A single phenylalanine gives this site its character. It sits at the middle of a strand on the target, an exposed aromatic ring that invites a binder to bury it. The target is 4a-hydroxytetrahydrobiopterin dehydratase from the fungus Serpula lacrymans, an enzyme that helps recycle a pterin cofactor. The binder is a 73-residue minibinder. Every structure and every verdict on binding here came from computation; nothing was measured at the bench.

Target: MPVRPLPTLPSRPGFPIPHLNVDDVDNYVIPLLSRNWRISRAFVSKTRYNLSLSQRFDFDKYSNLMEFLNKLATLSKAERHHPRMIIDKSTVELFLHTHSAYRVRNSDEKPIFHIQQPGVTLCDVRYAIFVDQLFSNEFESMGCGVRYVPKAQGILQELSLREARKRFGEYRPTLKTL
Starting binder: DDYYNEETTFSIELKKSGEVVKLSYKEFLKFIKILYKNELGLELTEKQAKKAMDDYYDLVNDDNVIKVLKELQ

Modelled complex:
Amino acid sequence: MPVRPLPTLPSRPGFPIPHLNVDDVDNYVIPLLSRNWRISRAFVSKTRYNLSLSQRFDFDKYSNLMEFLNKLATLSKAERHHPRMIIDKSTVELFLHTHSAYRVRNSDEKPIFHIQQPGVTLCDVRYAIFVDQLFSNEFESMGCGVRYVPKAQGILQELSLREARKRFGEYRPTLKTL
Amino acid sequence: DDYYNEETTFSIELKKSGEVVKLSYKEFLKFIKILYKNELGLELTEKQAKKAMDDYYDLVNDDNVIKVLKELQ
């Protein structure tokens, strides 16, 4: 997959916060995947998981990781959105999801099904775009860190785009504010 | 692995009436089992009903949902 430029920053969604829809996949997810972002399973128990938008950055020095994390703390406060972070030596892996997310299945002639479940939303996409821009402009460009490229070793954390689409909205929500 | 779980809640809005019915995860599993029995004549196991949570939407309409909701009560 060729590397794509960062997509235009989406507006912050209103409440209730919907899961990504089909257009969001093409507009935001595919460009982020081209930049080594992934759709991952975040297991909350042996058999249960939430979808997440994830990325790992490997830094050359611990001090550069700490500078990056400090800037993420400022971003998280400004966005009122906080990633799960796994820090190991000079690496950080981010997992983004929205706990209060809402999926709608709506088609003409059918009942509307509303599903309240944690998932990936435009809040997560916004955060990812800001993180990607920060890393690219202030760290990657300076040779201070690299994006981790996943190896095909044995972990069923990642979902194919086809499988992830089953968990995203298939239809645009009809926005009548309810 | 299970994407839907005990913390998932479901709300069904009927097209004609606009009535909203809320179901817990357990109630929705029962809804799925009854739906597949009524529409396809299938007696789903619990594992099969969990998998059908990805596919049930193709089967539903107002009439069969109303029928299942009545049987669920």

That phenylalanine is F113. In the starting model, binder residues I12, F28, F31, Y56, Y57 and V60 all packed against it. Around this greasy center, the binder's first strand paired with the target strand running from I112 to Q116, and its N-terminal loop reached toward a basic patch that includes the target's R48. Each variant below was compared with the parent, meaning the best design up to that point.

### T9L

The first substitution fell on the binder's edge strand. T9 paired with the target's Q116 through backbone-to-backbone hydrogen bonding, and its side chain had no listed contact. Leucine was predicted to be harmless: it scored level with the parent, which stayed as it was. L9 kept the backbone pairing with Q116. That probably explains the small effect, since the backbone does this job whichever side chain is attached.

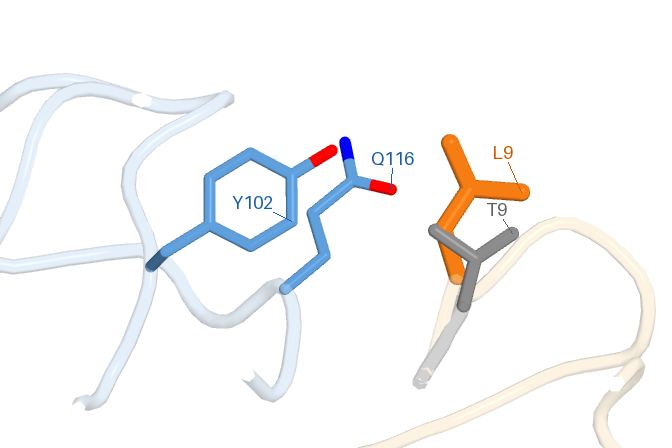
T9L with the old side chain in gray, the new one in orange and the target's Y102 and Q116 in blue, the old binder laid onto the new pose. Only one of the repeated predictions is pictured each time, with dashes for its possible hydrogen bonds; some don't hold up in repeat predictions, and the text doesn't count them.

### Y57S

Y57, on the binder's second helix, lay across the target's R105, N106, S107, K110 and F113. Its side chain also hydrogen-bonded to the backbone of S107 and P111, and its own backbone to K110. Serine took its place. The variant scored below the parent and was set aside. Only the backbone hydrogen bond to K110 survived at this position, and the binder's K15 lost its packing on E109 and K110. Serine is probably too small to replace the broad aromatic surface.

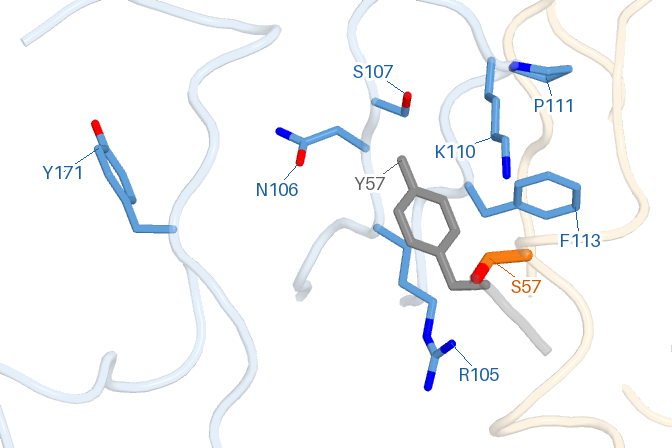
Y57S beside the target's R105, N106, S107, K110, P111, F113 and Y171.

### D54N

D54, also on the second helix, formed a salt bridge with the target's R167. Asparagine is similar in size but carries no charge, so that salt bridge had to go. The modelled interaction nevertheless got stronger, and D54N became the new parent. N54 made only slight contact with the target's R105 and E170. Removing a negative charge near the acidic E170 may have helped, but the contacts do not settle the matter.

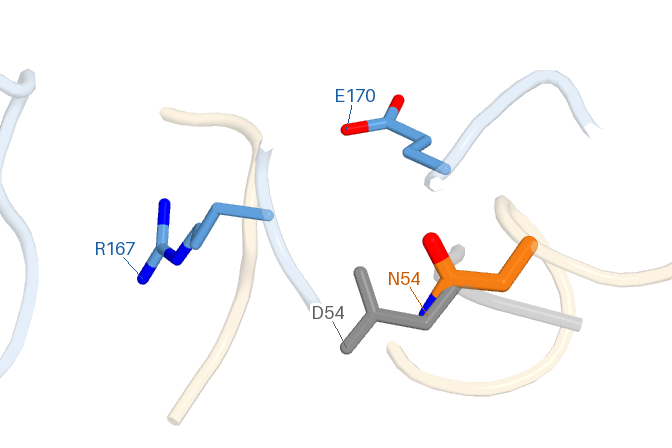
D54N beside the target's R167 and E170.

### T8N

T8 sits in the loop just before the first strand, where it packed on the target's Q117 and hydrogen-bonded to it. Asparagine is a little larger and more polar. This substitution was predicted to impair binding, so the parent stood. N8 still packed on Q117, but its side chain now hydrogen-bonded to the backbone of Q116. Nearby, the binder's E13 lost its hydrogen bond to H114 and S11 lost its packing there. The new bond may have come at the expense of those neighbors.

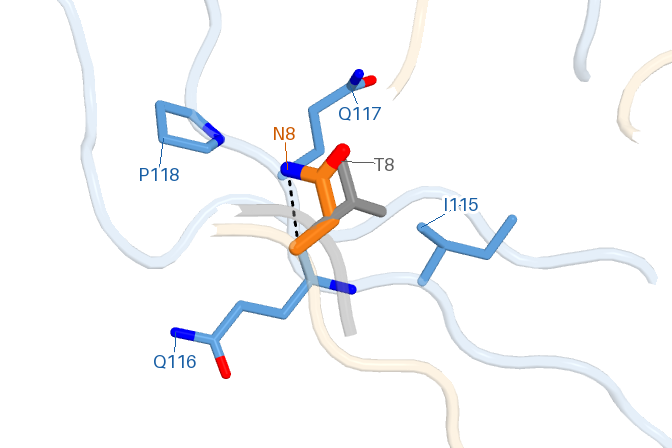
T8N beside the target's I115, Q116, Q117 and P118.

### E6D

E6, in the N-terminal loop, held a salt bridge with the target's R48. Aspartate keeps the charge on a side chain one carbon shorter. The variant is expected to reduce affinity, and it was not carried forward. D6 still made the salt bridge to R48, while the binder's E7 came off V44 and K15 came off E109. The shorter reach may have pulled the loop out of place, though the surviving salt bridge leaves that uncertain.

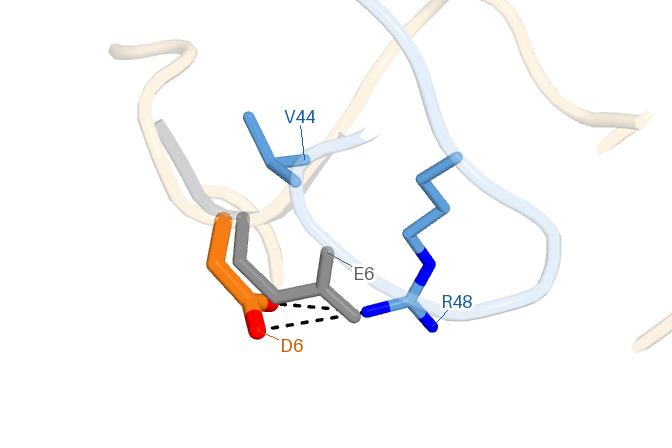
E6D beside the target's V44 and R48.

### K50E

K50, on the second helix, packed against the target's R48, placing two positive charges side by side. Glutamate reversed the binder's charge. The prediction improved, and K50E joined D54N in the parent. E50 formed a salt bridge with R48, and the binder's Y3 picked up contacts with R103. The likeliest reason is simple: attraction replaced repulsion.

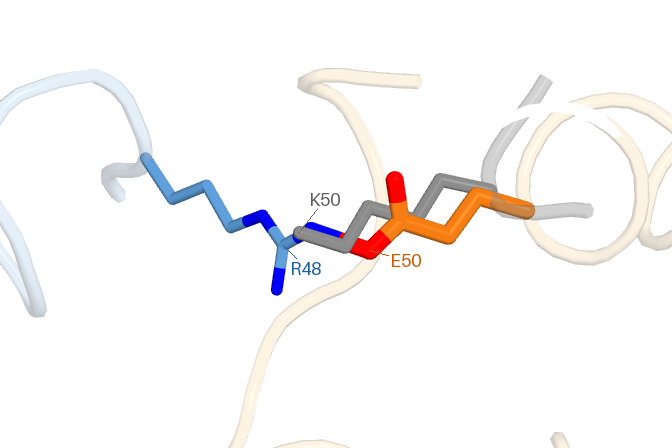
K50E beside the target's R48.

### E13N

E13 belongs to the first strand. Its backbone paired with the target's I112, and it also packed on I112 and hydrogen-bonded to H114. Asparagine is shorter and uncharged. This one was predicted to be very harmful, and the parent was kept. The model could not settle on a reliable placement for the variant, so there are no new contacts to interpret. Losing the longer, charged side chain beside H114 is one possible cause.

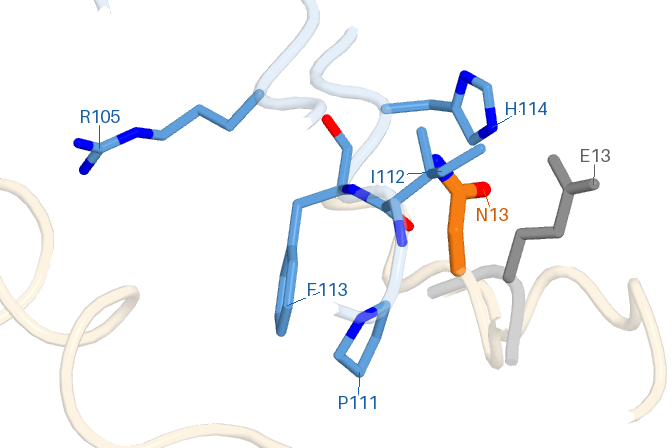
E13N laid onto the parent's pose, with the target's R105, P111, I112, F113 and H114.

### E7N

E7, in the N-terminal loop, packed on the target's V44 and P118 and hydrogen-bonded to N50. Asparagine is the shorter side chain. The variant scored far below the parent and was dropped. N7 gave up all of those contacts and merely brushed Q116, while the binder's Y3 lost its hold on R103. The shorter side chain probably could not reach the surface that glutamate had covered.

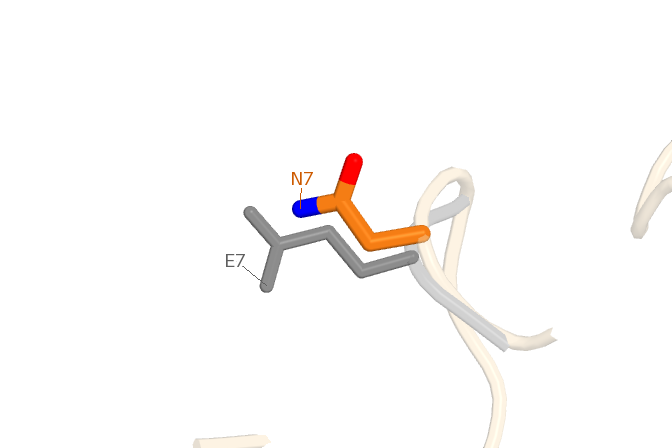
E7N, where no target residue lies close enough to be drawn.

### N61V

N61 sits in the loop after the second helix and made only marginal contact with the target's P111. Valine swapped a polar side chain for a greasy one. Predicted binding dropped sharply, leaving the parent in place. Again no trustworthy pose emerged. So slight a contact cannot account for so large a drop; perhaps the loop itself needs a polar residue here.

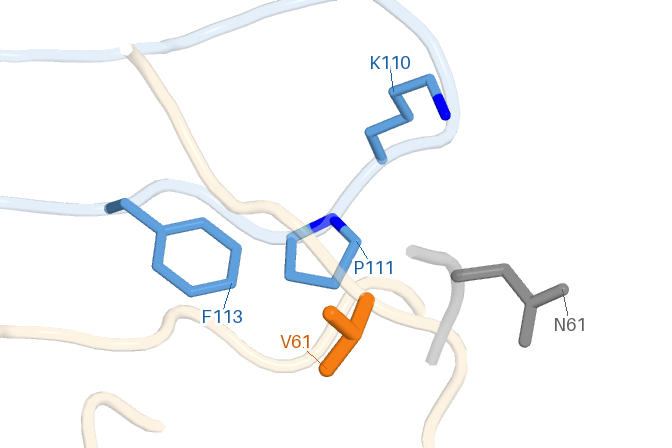
N61V laid onto the parent's pose, with the target's K110, P111 and F113.

### N5D

N5, in the N-terminal loop, packed on the target's V44 and R48 and hydrogen-bonded to N50. Aspartate is almost the same size but negatively charged, which looks attractive next to an arginine. Even so, the variant is expected to reduce affinity severely, and the parent was unchanged. D5 held no steady contact with the target, and Y3 lost its packing on R103 and E170. The contacts show what disappeared, not why.

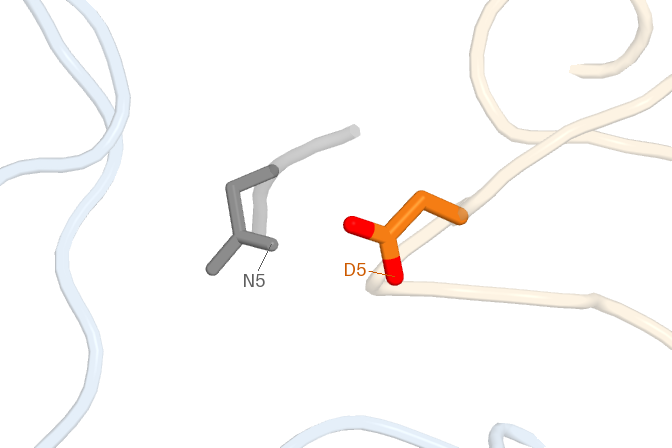
N5D, where no target residue lies close enough to be drawn.

### N5K

The same asparagine, with the same contacts to V44, R48 and N50, was next replaced by lysine, which is longer and positively charged. This too scored far below the parent and went no further. K5 had no lasting contact with the target, and Y3 again let go of R103. Since either charge failed here, attraction or repulsion at R48 cannot be the whole story; a neutral side chain may simply suit the spot better.

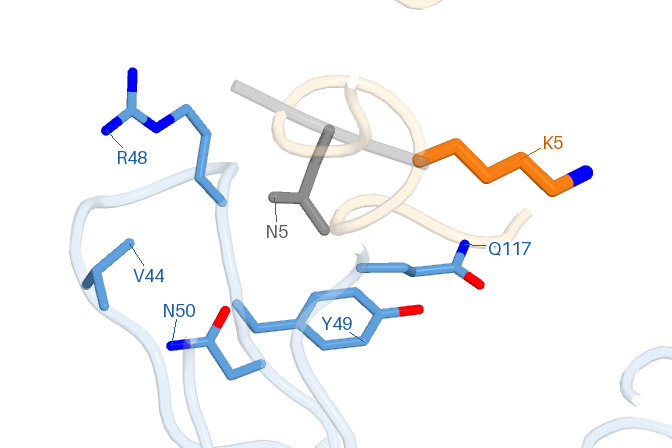
N5K beside the target's V44, R48, Y49, N50 and Q117.

### E7M

Back at position 7, the parent's glutamate still touched V44 and P118 and hydrogen-bonded to N50. Methionine is about as long, but uncharged and greasy. This substitution was predicted to improve binding and entered the parent. M7 kept only the packing on P118. Meanwhile Y3 exchanged its R103 contacts for packing on F43, S45 and K46. A long, greasy side chain plausibly suits the proline, though the shift of Y3 may matter as much.

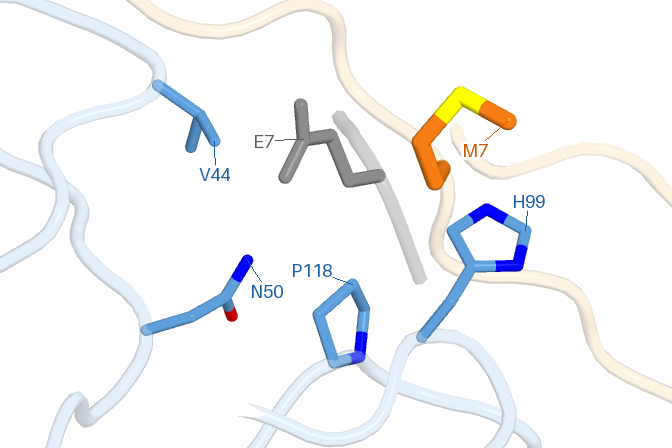
E7M beside the target's V44, N50, H99 and P118.

### Y56F

Y56, on the second helix, packed on F113. Phenylalanine removes only the hydroxyl group. The score barely moved, and the parent was retained. F56 packed on F113 just as before, although K15 lost a hydrogen bond to N106 and V60 lost its backbone hydrogen bond to K110. The aromatic ring seems to be what counts, as the hydroxyl had no listed contact with the target.

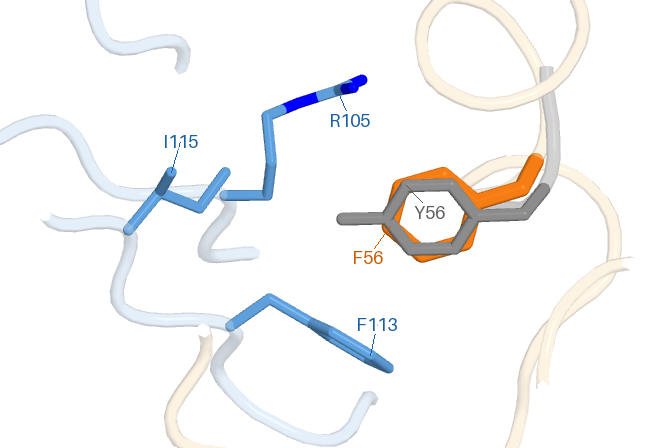
Y56F beside the target's R105, F113 and I115.

### N61E

N61 was revisited, still with only its faint touch on P111. Glutamate put a negative charge near the target's K110. The modelled interaction became much weaker, and the parent stayed. E61 did form a salt bridge with K110, but Y3 lost its packing on F43, S45 and K46. One new salt bridge evidently did not make up for the rest, and the contacts do not say why.

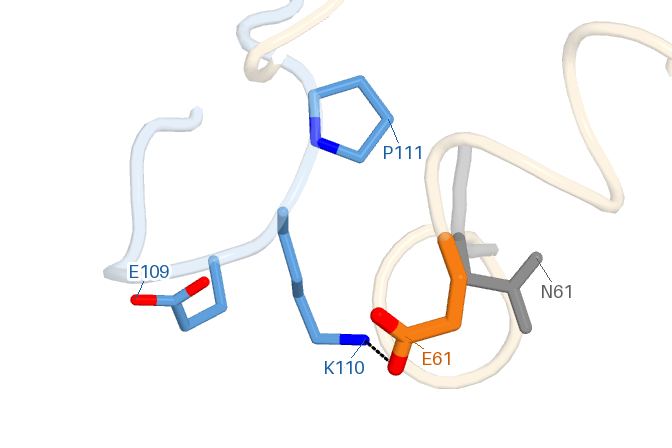
N61E beside the target's E109, K110 and P111.

### T9Y

T9 still paired with Q116 through its backbone when tyrosine, far bulkier than either threonine or leucine, was placed there. The variant was predicted to be strongly harmful and was rejected. Y9 kept the backbone pairing, yet Y3 lost its contacts with F43, S45 and K46. With the pairing intact, sheer size is the likelier problem.

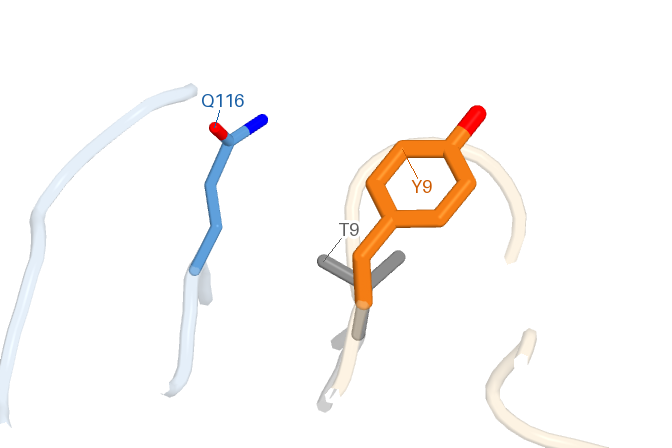
T9Y beside the target's Q116.

### T8R

T8 now simply packed on Q117. Arginine brought length and a positive charge. Predicted binding fell steeply, so the parent remained. R8 packed on Q116 and hydrogen-bonded to its backbone, while Y3 once more came away from F43, S45 and K46. As with asparagine, a larger polar side chain gained a bond to Q116 without any overall benefit.

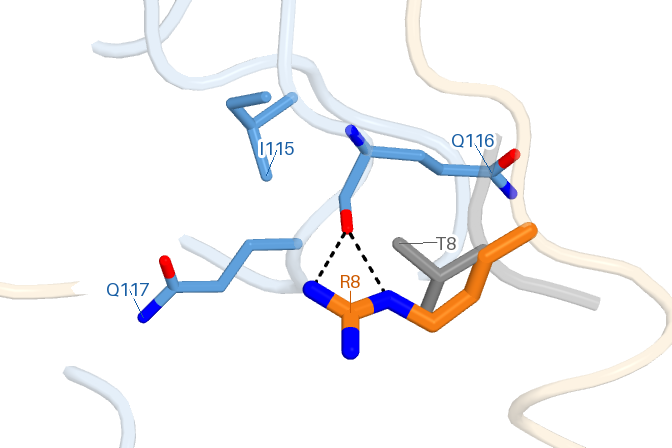
T8R beside the target's I115, Q116 and Q117, the old binder laid onto the new pose.

### The final design

The best design carried D54N, K50E and E7M together, and was predicted to bind far better than the starting binder.

Final binder: DDYYNEMTTFSIELKKSGEVVKLSYKEFLKFIKILYKNELGLELTEKQAEKAMNDYYDLVNDDNVIKVLKELQ

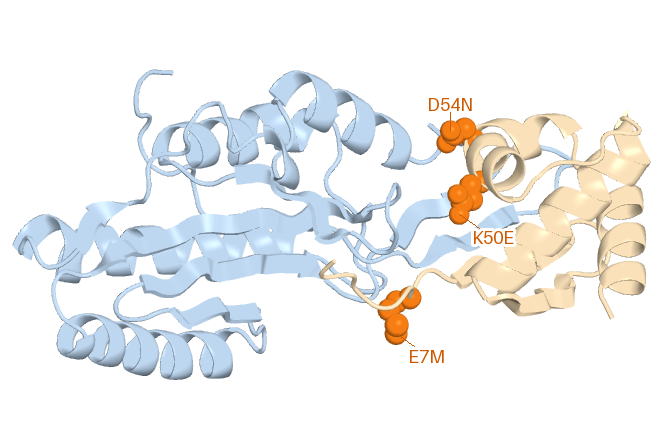
The whole final complex, with the target in pale blue, the binder in pale orange and the side chains that differ from the start as orange spheres.

### What this target wants from a binder

The predictions favor an aromatic and greasy cluster over the target's F113, built from I12, F28, F31, Y56, Y57 and V60. At 57 a large aromatic outscored serine; at 56 the ring sufficed without its hydroxyl.

Beside the target's R48, they favor acids: glutamate over lysine at 50, and glutamate over the shorter aspartate at 6. That rule does not extend to position 5, where neutral asparagine outscored both charges.

On the first strand, glutamate was favored at 13. Position 9 tolerated leucine but not tyrosine, and at 8 small threonine outscored asparagine and arginine. At 7, length seemed to help, with methionine best beside P118 and short asparagine poor.

Two lessons remain open. Asparagine outscored aspartate at 54 despite a lost salt bridge, and asparagine at 61 outscored both valine and glutamate while hardly touching the target. A new hydrogen bond or salt bridge, then, is no guarantee of a better prediction. What to avoid is bulk at 8 and 9, charge at 5, and a lysine facing R48.